Reshaping a minibinder against a YfbR-like nucleotidase

The target is a YfbR-like 5'-deoxynucleotidase from Rhodobacterales, possibly a single domain of the protein, and the binder has 89 residues. All structures and changes in binding described here are computed predictions, unconfirmed by measurement.

Target sequence: MNQAKAWLAGFVRRWHTHPILSATVDPIDGHSARVAILILQLRPDASAALLRAALLHDLGEFAVGDLAAPVKMRHPELYAAAGALEREAIEDLGFRFPDLDPAEVALLKLCDGIDAYLWALHHRPDVVCAHPGWIAHFDRLAVRAEDLGLRPEFEALVEGVRAGVF

Starting design: MIYSVSGSVISEETLEILEELVERLKKAKDDKELIVETYNEIADIVDEVAKESGASYVDVELDVDYPYNSEENYVFLFIELDGDSYAFV

Structure prediction before any mutation:
Amino acid sequence: MNQAKAWLAGFVRRWHTHPILSATVDPIDGHSARVAILILQLRPDASAALLRAALLHDLGEFAVGDLAAPVKMRHPELYAAAGALEREAIEDLGFRFPDLDPAEVALLKLCDGIDAYLWALHHRPDVVCAHPGWIAHFDRLAVRAEDLGLRPEFEALVEGVRAGVF
Amino acid sequence: MIYSVSGSVISEETLEILEELVERLKKAKDDKELIVETYNEIADIVDEVAKESGASYVDVELDVDYPYNSEENYVFLFIELDGDSYAFV
């Protein structure tokens, strides 16, 4: 067993099937760290379990890959099987995925989506601001954020990236 | 619960059915066959509405997550048809 396998799994690149964003360099470990940072920014008292979940949630992609959205909609059995295999891959790396309550799951999913949206906005604002699919993505995140009482914070993050000033 | 409704393409009767299906998913726990069956039922309803409305843009996300040691699953359903959006949380 390669003891560095978990560390190596973090180098797997995201967006590999995306016609535009596949040109960006977005490793899983970088994405996972940004998700954890977003969680802390939006909920400074986030549990250690939730932060561990953020760091681990995509590590299994080295083994399973990512399914396109149309495949997921029409083949829920395949989607469920891929999720189980992804969780198994994380366990094979030596981790136990933490137990989260529904509010923690909701926050993790919000921050995961926010990271993806901000990544796309940062790299291709011209596409994100004009394409109906990305406009819908914003709308979905706004609903998720509103459900958690975080919509103004989500919108401030988007505006900050759009402004492009550090 | 219907969180956001911005249009009238999906009838109130159909929204009520979708809400019931979302509630079924919330209470399904780890019953994989029930989750898959309900997922397919939702997808069929959305497909039919999209076809009947003549929508040129359709976006659907159904996310079901089975949190450990919880009474209810996390469920998020989002439907967008040509700028009309509907969300169930």

The starting design lays a β-sheet across a largely helical face of the target. On the binder's second strand, Asp59, Glu61, Asp63 and Asp65 form salt bridges with a basic patch made of target Lys109, Arg140 and Arg144. On the third strand, Tyr74, Phe76 and Phe78 cover a stretch running from target Val105 to Asp139 and Val143. Binder Tyr3 lies by target Glu146 and Asp147, while the second helix rests against target Met73, Pro76 and Glu77.

Each variant is built on the best design so far, called the template, and compared with it.

1. Glu72 to Asp and Ala87 to Glu together rank worse. In the template, loop residue Glu72 only grazes target Pro102, and Ala87, on the fourth strand, sits against target Val143. The variant yields no reliable binding arrangement. A carboxylate may be unwelcome beside that nonpolar valine, but either substitution could be responsible.

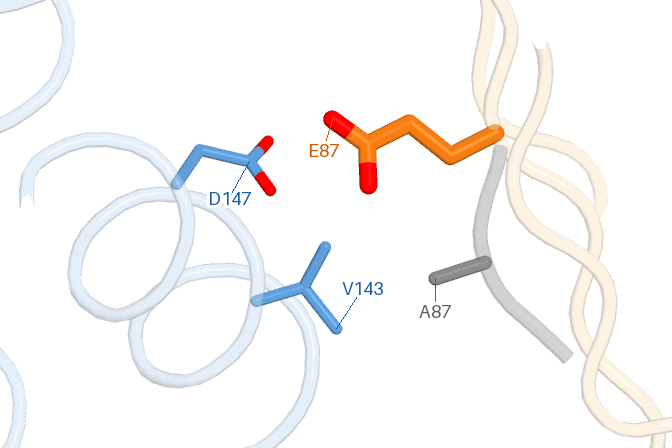
Ala87 to Glu near target Val143 and Asp147, with the old side chain gray, the new one orange and target residues blue. In every panel, a dashed line is a polar contact in that particular model; the description keeps to bonds found in a majority of the models.

2. With Tyr68 to Arg, predicted affinity increases. This loop position gives up a hydrogen bond to target Arg87, keeps its contact with target Asp99 and adds a backbone hydrogen bond there. A positive side chain may suit the acidic Asp99, although it also approaches target Arg96, so charge is an incomplete explanation. Arg68 enters the template.

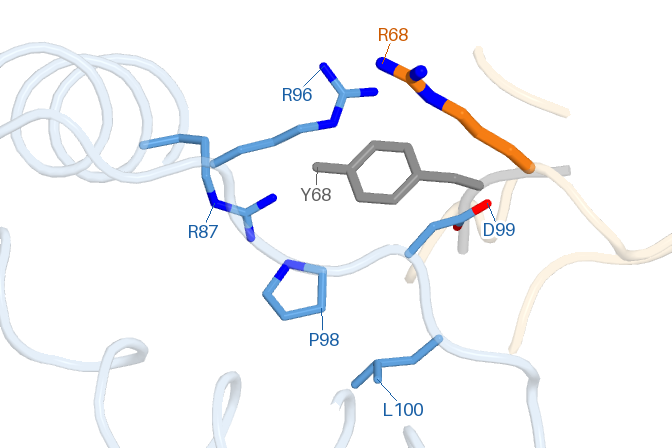
Tyr68 to Arg among target Arg87, Arg96, Pro98, Asp99 and Leu100.

3. Ala43 to Arg, paired with Phe78 to Ile, ranks far worse. Ala43, on the second helix, had only brushed target Met73, while Phe78 lay against target Asp139 and Arg140. The variant cannot be placed with confidence. Losing the broad ring or crowding the helix with a long arginine could each account for this.

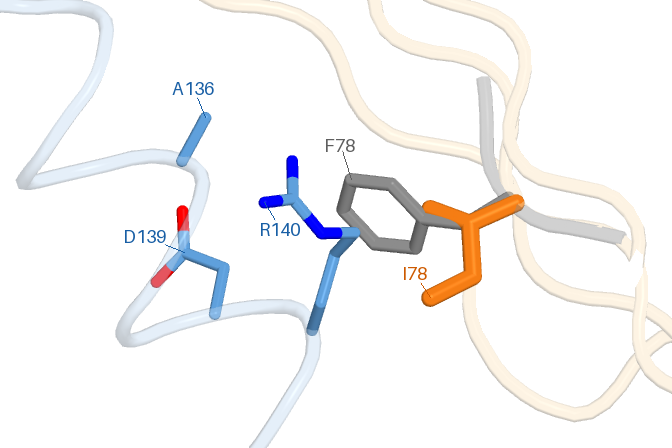
Phe78 to Ile near target Ala136, Asp139 and Arg140, with the variant laid onto the template's pose.

4. When Tyr3 changes to Phe, the modelled interface deteriorates. In the template, this first-strand tyrosine touches target Val143, Glu146 and Asp147 and hydrogen bonds to the backbone of the last two. Phenylalanine still reaches Val143 and Asp147 but loses both bonds and the Glu146 contact. Since the two residues differ only by a hydroxyl, that group appears to anchor this edge.

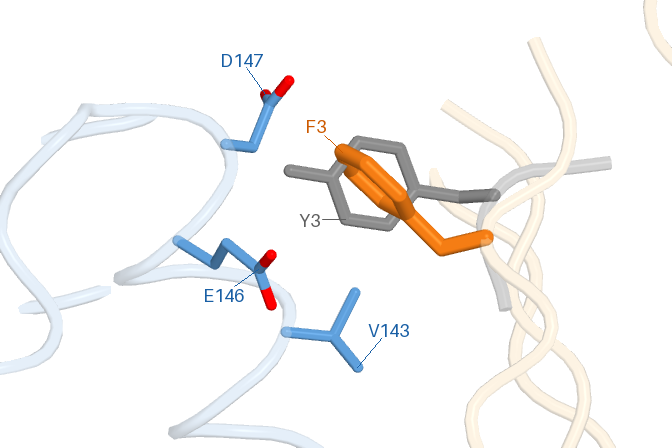
Tyr3 to Phe beside target Val143, Glu146 and Asp147.

5. Asn69 to Ser and Glu80 to Gln leave the ranking about the same. In the loop, Ser69 bonds to target Asp99 through the backbone, replacing the asparagine's hydrogen bond. On the third strand, Gln80 stays against target Ala136 and removes a negative charge near target Asp139. Binder Tyr3, however, loses its hold on target Asp147, perhaps offsetting any benefit. Neither substitution is kept.

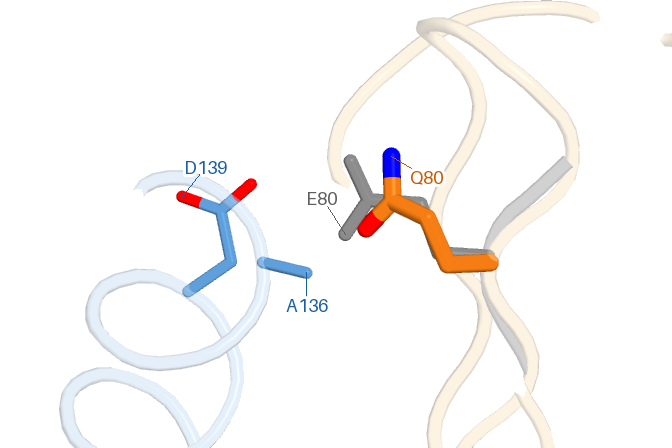
Glu80 to Gln next to target Ala136 and Asp139.

6. The modelled interface improves with Val5 to Lys and Tyr57 to Phe. Val5, on the first strand, had no stable contact, whereas lysine reaches target Asp139 and forms a salt bridge. Loop residue Phe57 covers target Pro132, Gly133 and Ala136 just as tyrosine did, and binder Tyr3 loses a hydrogen bond to the backbone of target Asp147. The new charge pair is a plausible source of the gain, though it is not tested alone. Both substitutions carry forward.

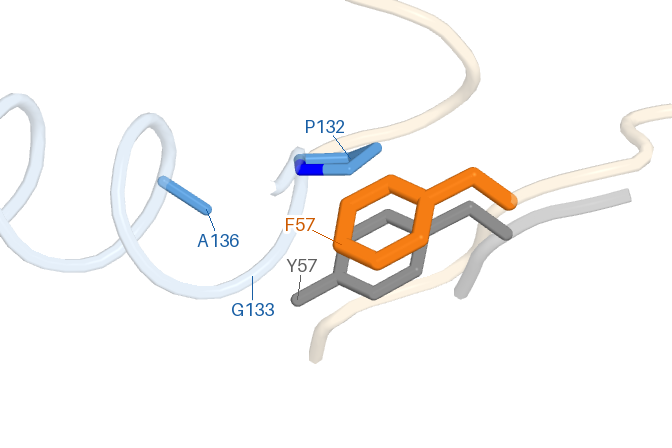
Tyr57 to Phe against target Pro132, Gly133 and Ala136.

7. A variant combining Met1 to Arg with Glu80 to Asn ranks better. Arg1 forms a salt bridge with target Asp147, where methionine made no lasting contact. Asn80 still touches target Ala136 without setting a negative charge beside target Asp139, while binder Asp59 slips off Ala136. Both changes suit an acidic surface, but the earlier neutral replacement at position 80 came with no net gain, so charge removal may not be enough. This becomes the template.

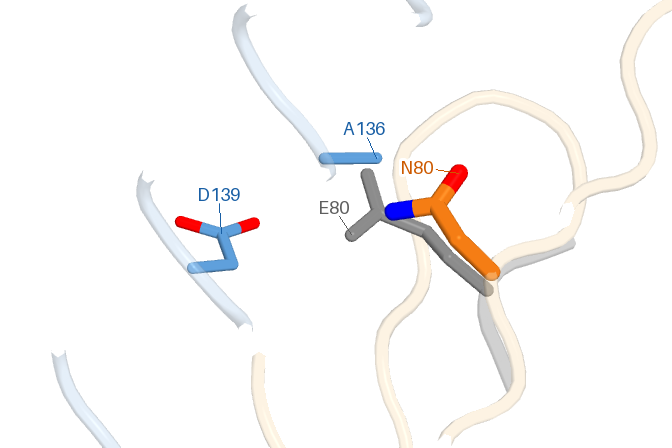
Glu80 to Asn beside target Ala136 and Asp139.

8. Phe76 to Glu decreases predicted affinity. The ring sat in the middle of the sheet against target Arg140, Val143 and Arg144. Glutamate forms salt bridges with both arginines but leaves Val143. Meanwhile, binder Asp59 loses its bridge to Arg140, and binder Glu61 and Tyr74 lose their bonds to Arg144. New bridges from binder Asp44 to target Arg74 and binder Asp65 to target Lys109 do not make up the difference. The glutamate seems to trade away nonpolar contact while competing for arginines that already had partners.

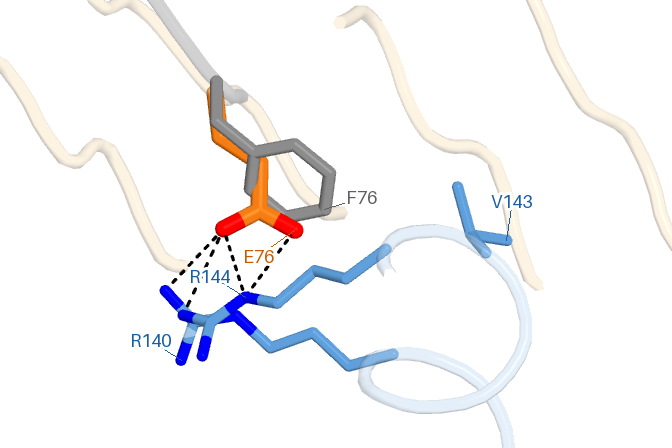
Phe76 to Glu among target Arg140, Val143 and Arg144.

9. Ile42 to Met makes no real difference to the ranking. The isoleucine, on the second helix, has no consistent contact, and the longer methionine just skims target Met73. Binder Arg68 and Asn69 gain hydrogen bonds to target Asp99, while binder Val36 leaves target Glu77. So light a new contact probably adds little, and the template stays.

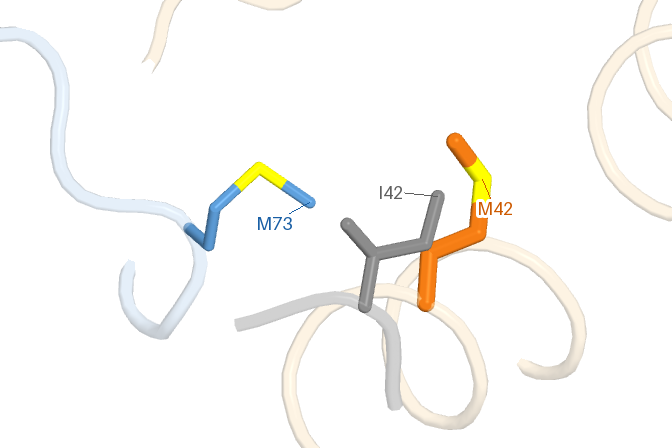
Ile42 to Met near target Met73.

10. With Phe76 to His, the modelled interface deteriorates sharply. Histidine touches and hydrogen bonds to target Arg144 but no longer reaches target Arg140 or Val143. Binder Tyr3 loses its hydrogen bond to target Asp147, although binder Asp44 and Asp65 gain the same bridges as in variant 8. Both polar replacements abandon Val143, suggesting that this position needs a large nonpolar face more than an extra polar bond.

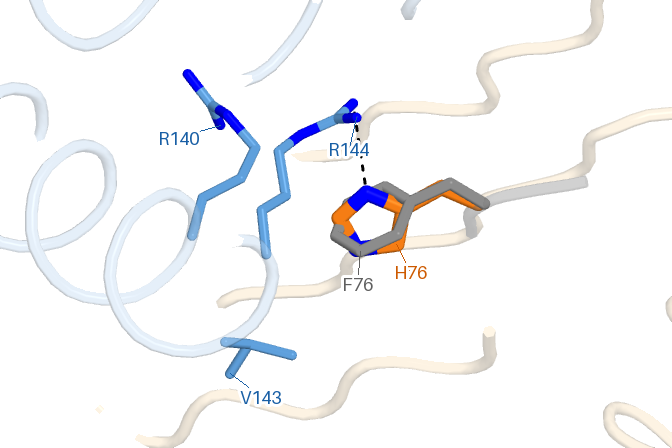
Phe76 to His among target Arg140, Val143 and Arg144.

11. Lys5 to Tyr, together with Asp63 to Glu, ranks worse. Tyr5 gives up the salt bridge to target Asp139, instead lying on target Val143 and hydrogen bonding to its backbone and to target Arg151. On the second strand, Glu63 keeps the bridge to target Arg144 but loses the one to target Lys109. Binder Tyr3 and Val36 also lose contacts. The lost charge pairs may outweigh the new hydrogen bonds, though the two substitutions cannot be separated.

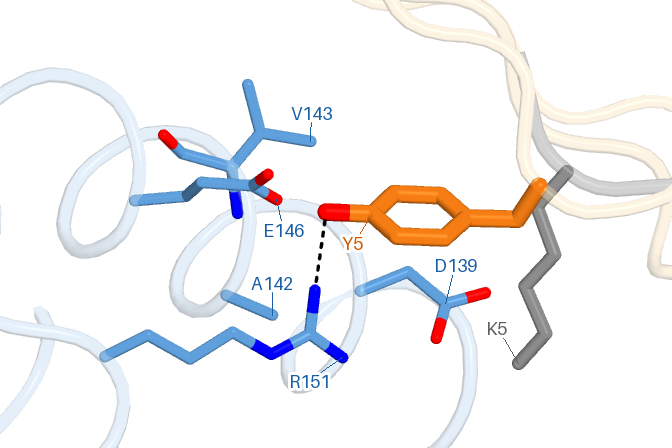
Lys5 to Tyr near target Asp139, Ala142, Val143, Glu146 and Arg151.

12. Predicted affinity decreases steeply with Phe57 to Trp and Phe78 to Arg. The bulkier Trp57 retains target Ala136 but leaves target Pro132 and Gly133. Arg78 pairs with target Asp139, yet loses Ala136 and sets its positive charge against target Arg140. Binder Lys5 no longer rests on Asp139, and binder Tyr3 loosens its grip. Both variants that remove Phe78 fare very poorly, which suggests the ring matters, but each carries a second substitution.

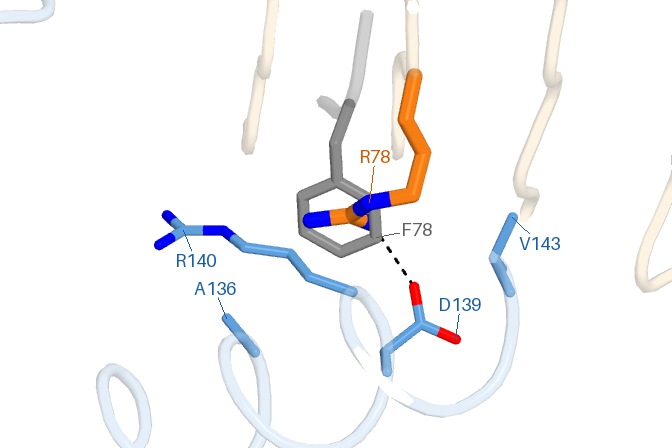
Phe78 to Arg among target Ala136, Asp139, Arg140 and Val143.

13. Asp65 to Gln and Ser70 to Ala give a variant that ranks worse. Gln65, on the second strand, adds contact with target Lys109 to that with target Val105, and loop residue Ala70 touches target Pro102 as serine did. The losses lie elsewhere: binder Asp63 stops resting on Lys109 and bridging to target Arg144, and binder Val36 leaves target Glu77. Removing an acid near the basic patch may contribute, but the local contacts do not explain the result.

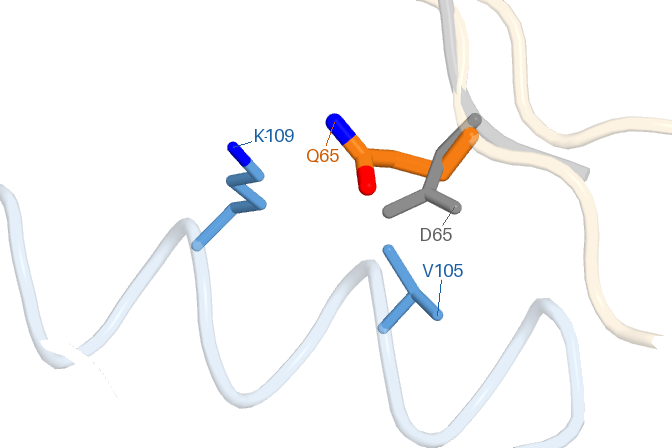
Asp65 to Gln beside target Val105 and Lys109.

14. For Ala43 to Asn with Asn80 to Phe, predicted affinity increases. Asn43 turns a glancing contact with target Met73 into a hydrogen bond to its backbone. Phe80 extends from target Ala136 onto target Ile135, while binder Phe57 withdraws from Ala136. A short polar side chain suits an available backbone group, and a ring suits two nonpolar residues, so either could help. Both join the template.

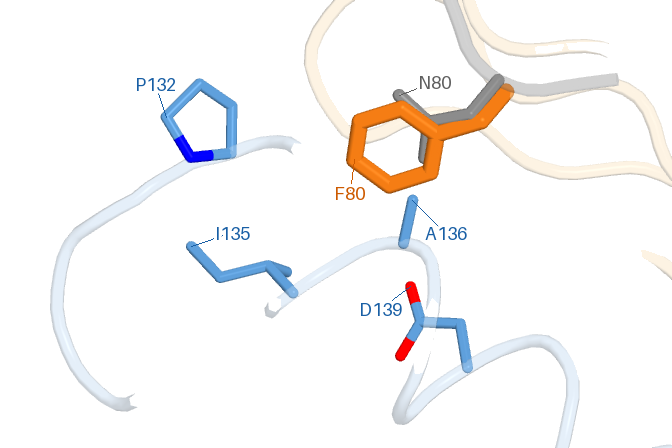
Asn80 to Phe near target Pro132, Ile135, Ala136 and Asp139.

15. The modelled interface deteriorates with Ile35 to Ala and Phe80 to Asn. Asn80 keeps target Ala136 but loses target Ile135. Position 35 makes no stable target contact either way, yet its helix neighbour Val36 leaves target Pro76 and Glu77. Binder Asp65 gains contact with target Lys109, and binder Ser85 bonds to target Asp139. The result fits a useful role for Phe80, although shrinking Ile35 may also unsettle the helix. The template is unchanged.

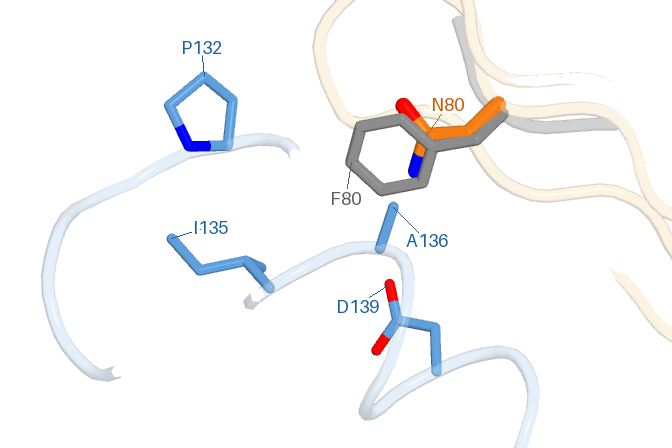
Phe80 to Asn near target Pro132, Ile135, Ala136 and Asp139.

The best design overall is variant 14, which ranks far better than the start and has a confidently predicted interface. It carries Arg1, Lys5, Asn43, Phe57, Arg68 and Phe80, although Arg68 shows no steady target contact in the final model.

Final design: RIYSKSGSVISEETLEILEELVERLKKAKDDKELIVETYNEINDIVDEVAKESGASFVDVELDVDYPRNSEENYVFLFIFLDGDSYAFV

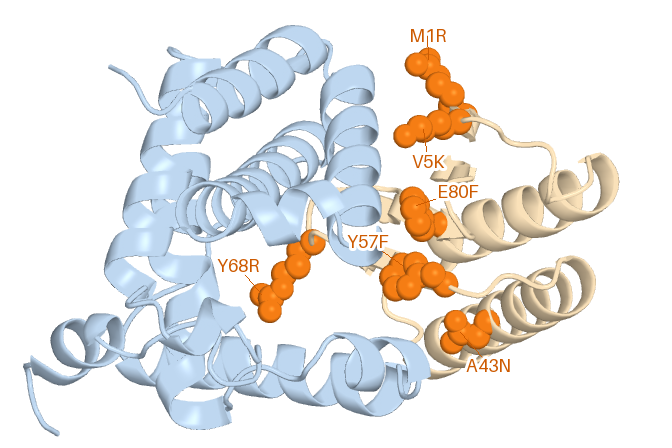
The final complex, with the target pale blue, the binder pale orange and side chains that differ from the start as orange spheres.

For this target, the predictions favor an aromatic centre with matched charges around it. Binder Phe76 covers target Arg140, Val143 and Arg144, and Phe78 and Phe80 continue the nonpolar contact toward target Ala136 and Ile135. Binder Asp59, Glu61 and Asp63 meet the target's two arginines, while Arg1 and Lys5 pair with target Asp147 and Asp139. At the edges, the models favor Tyr3 with its hydroxyl, Arg68 in the loop, Phe57 over target Pro132 and Asn43 by the backbone of target Met73.

The firmest evidence, from single substitutions, supports Tyr3, Arg68 and Phe76; the other changes were made in pairs. The predictions argue against a polar residue at binder position 76 and, more tentatively, against replacing Phe78, enlarging Phe57 or putting an acid at position 87. Here, a new salt bridge or hydrogen bond is not expected to help if it costs the binder its central packing.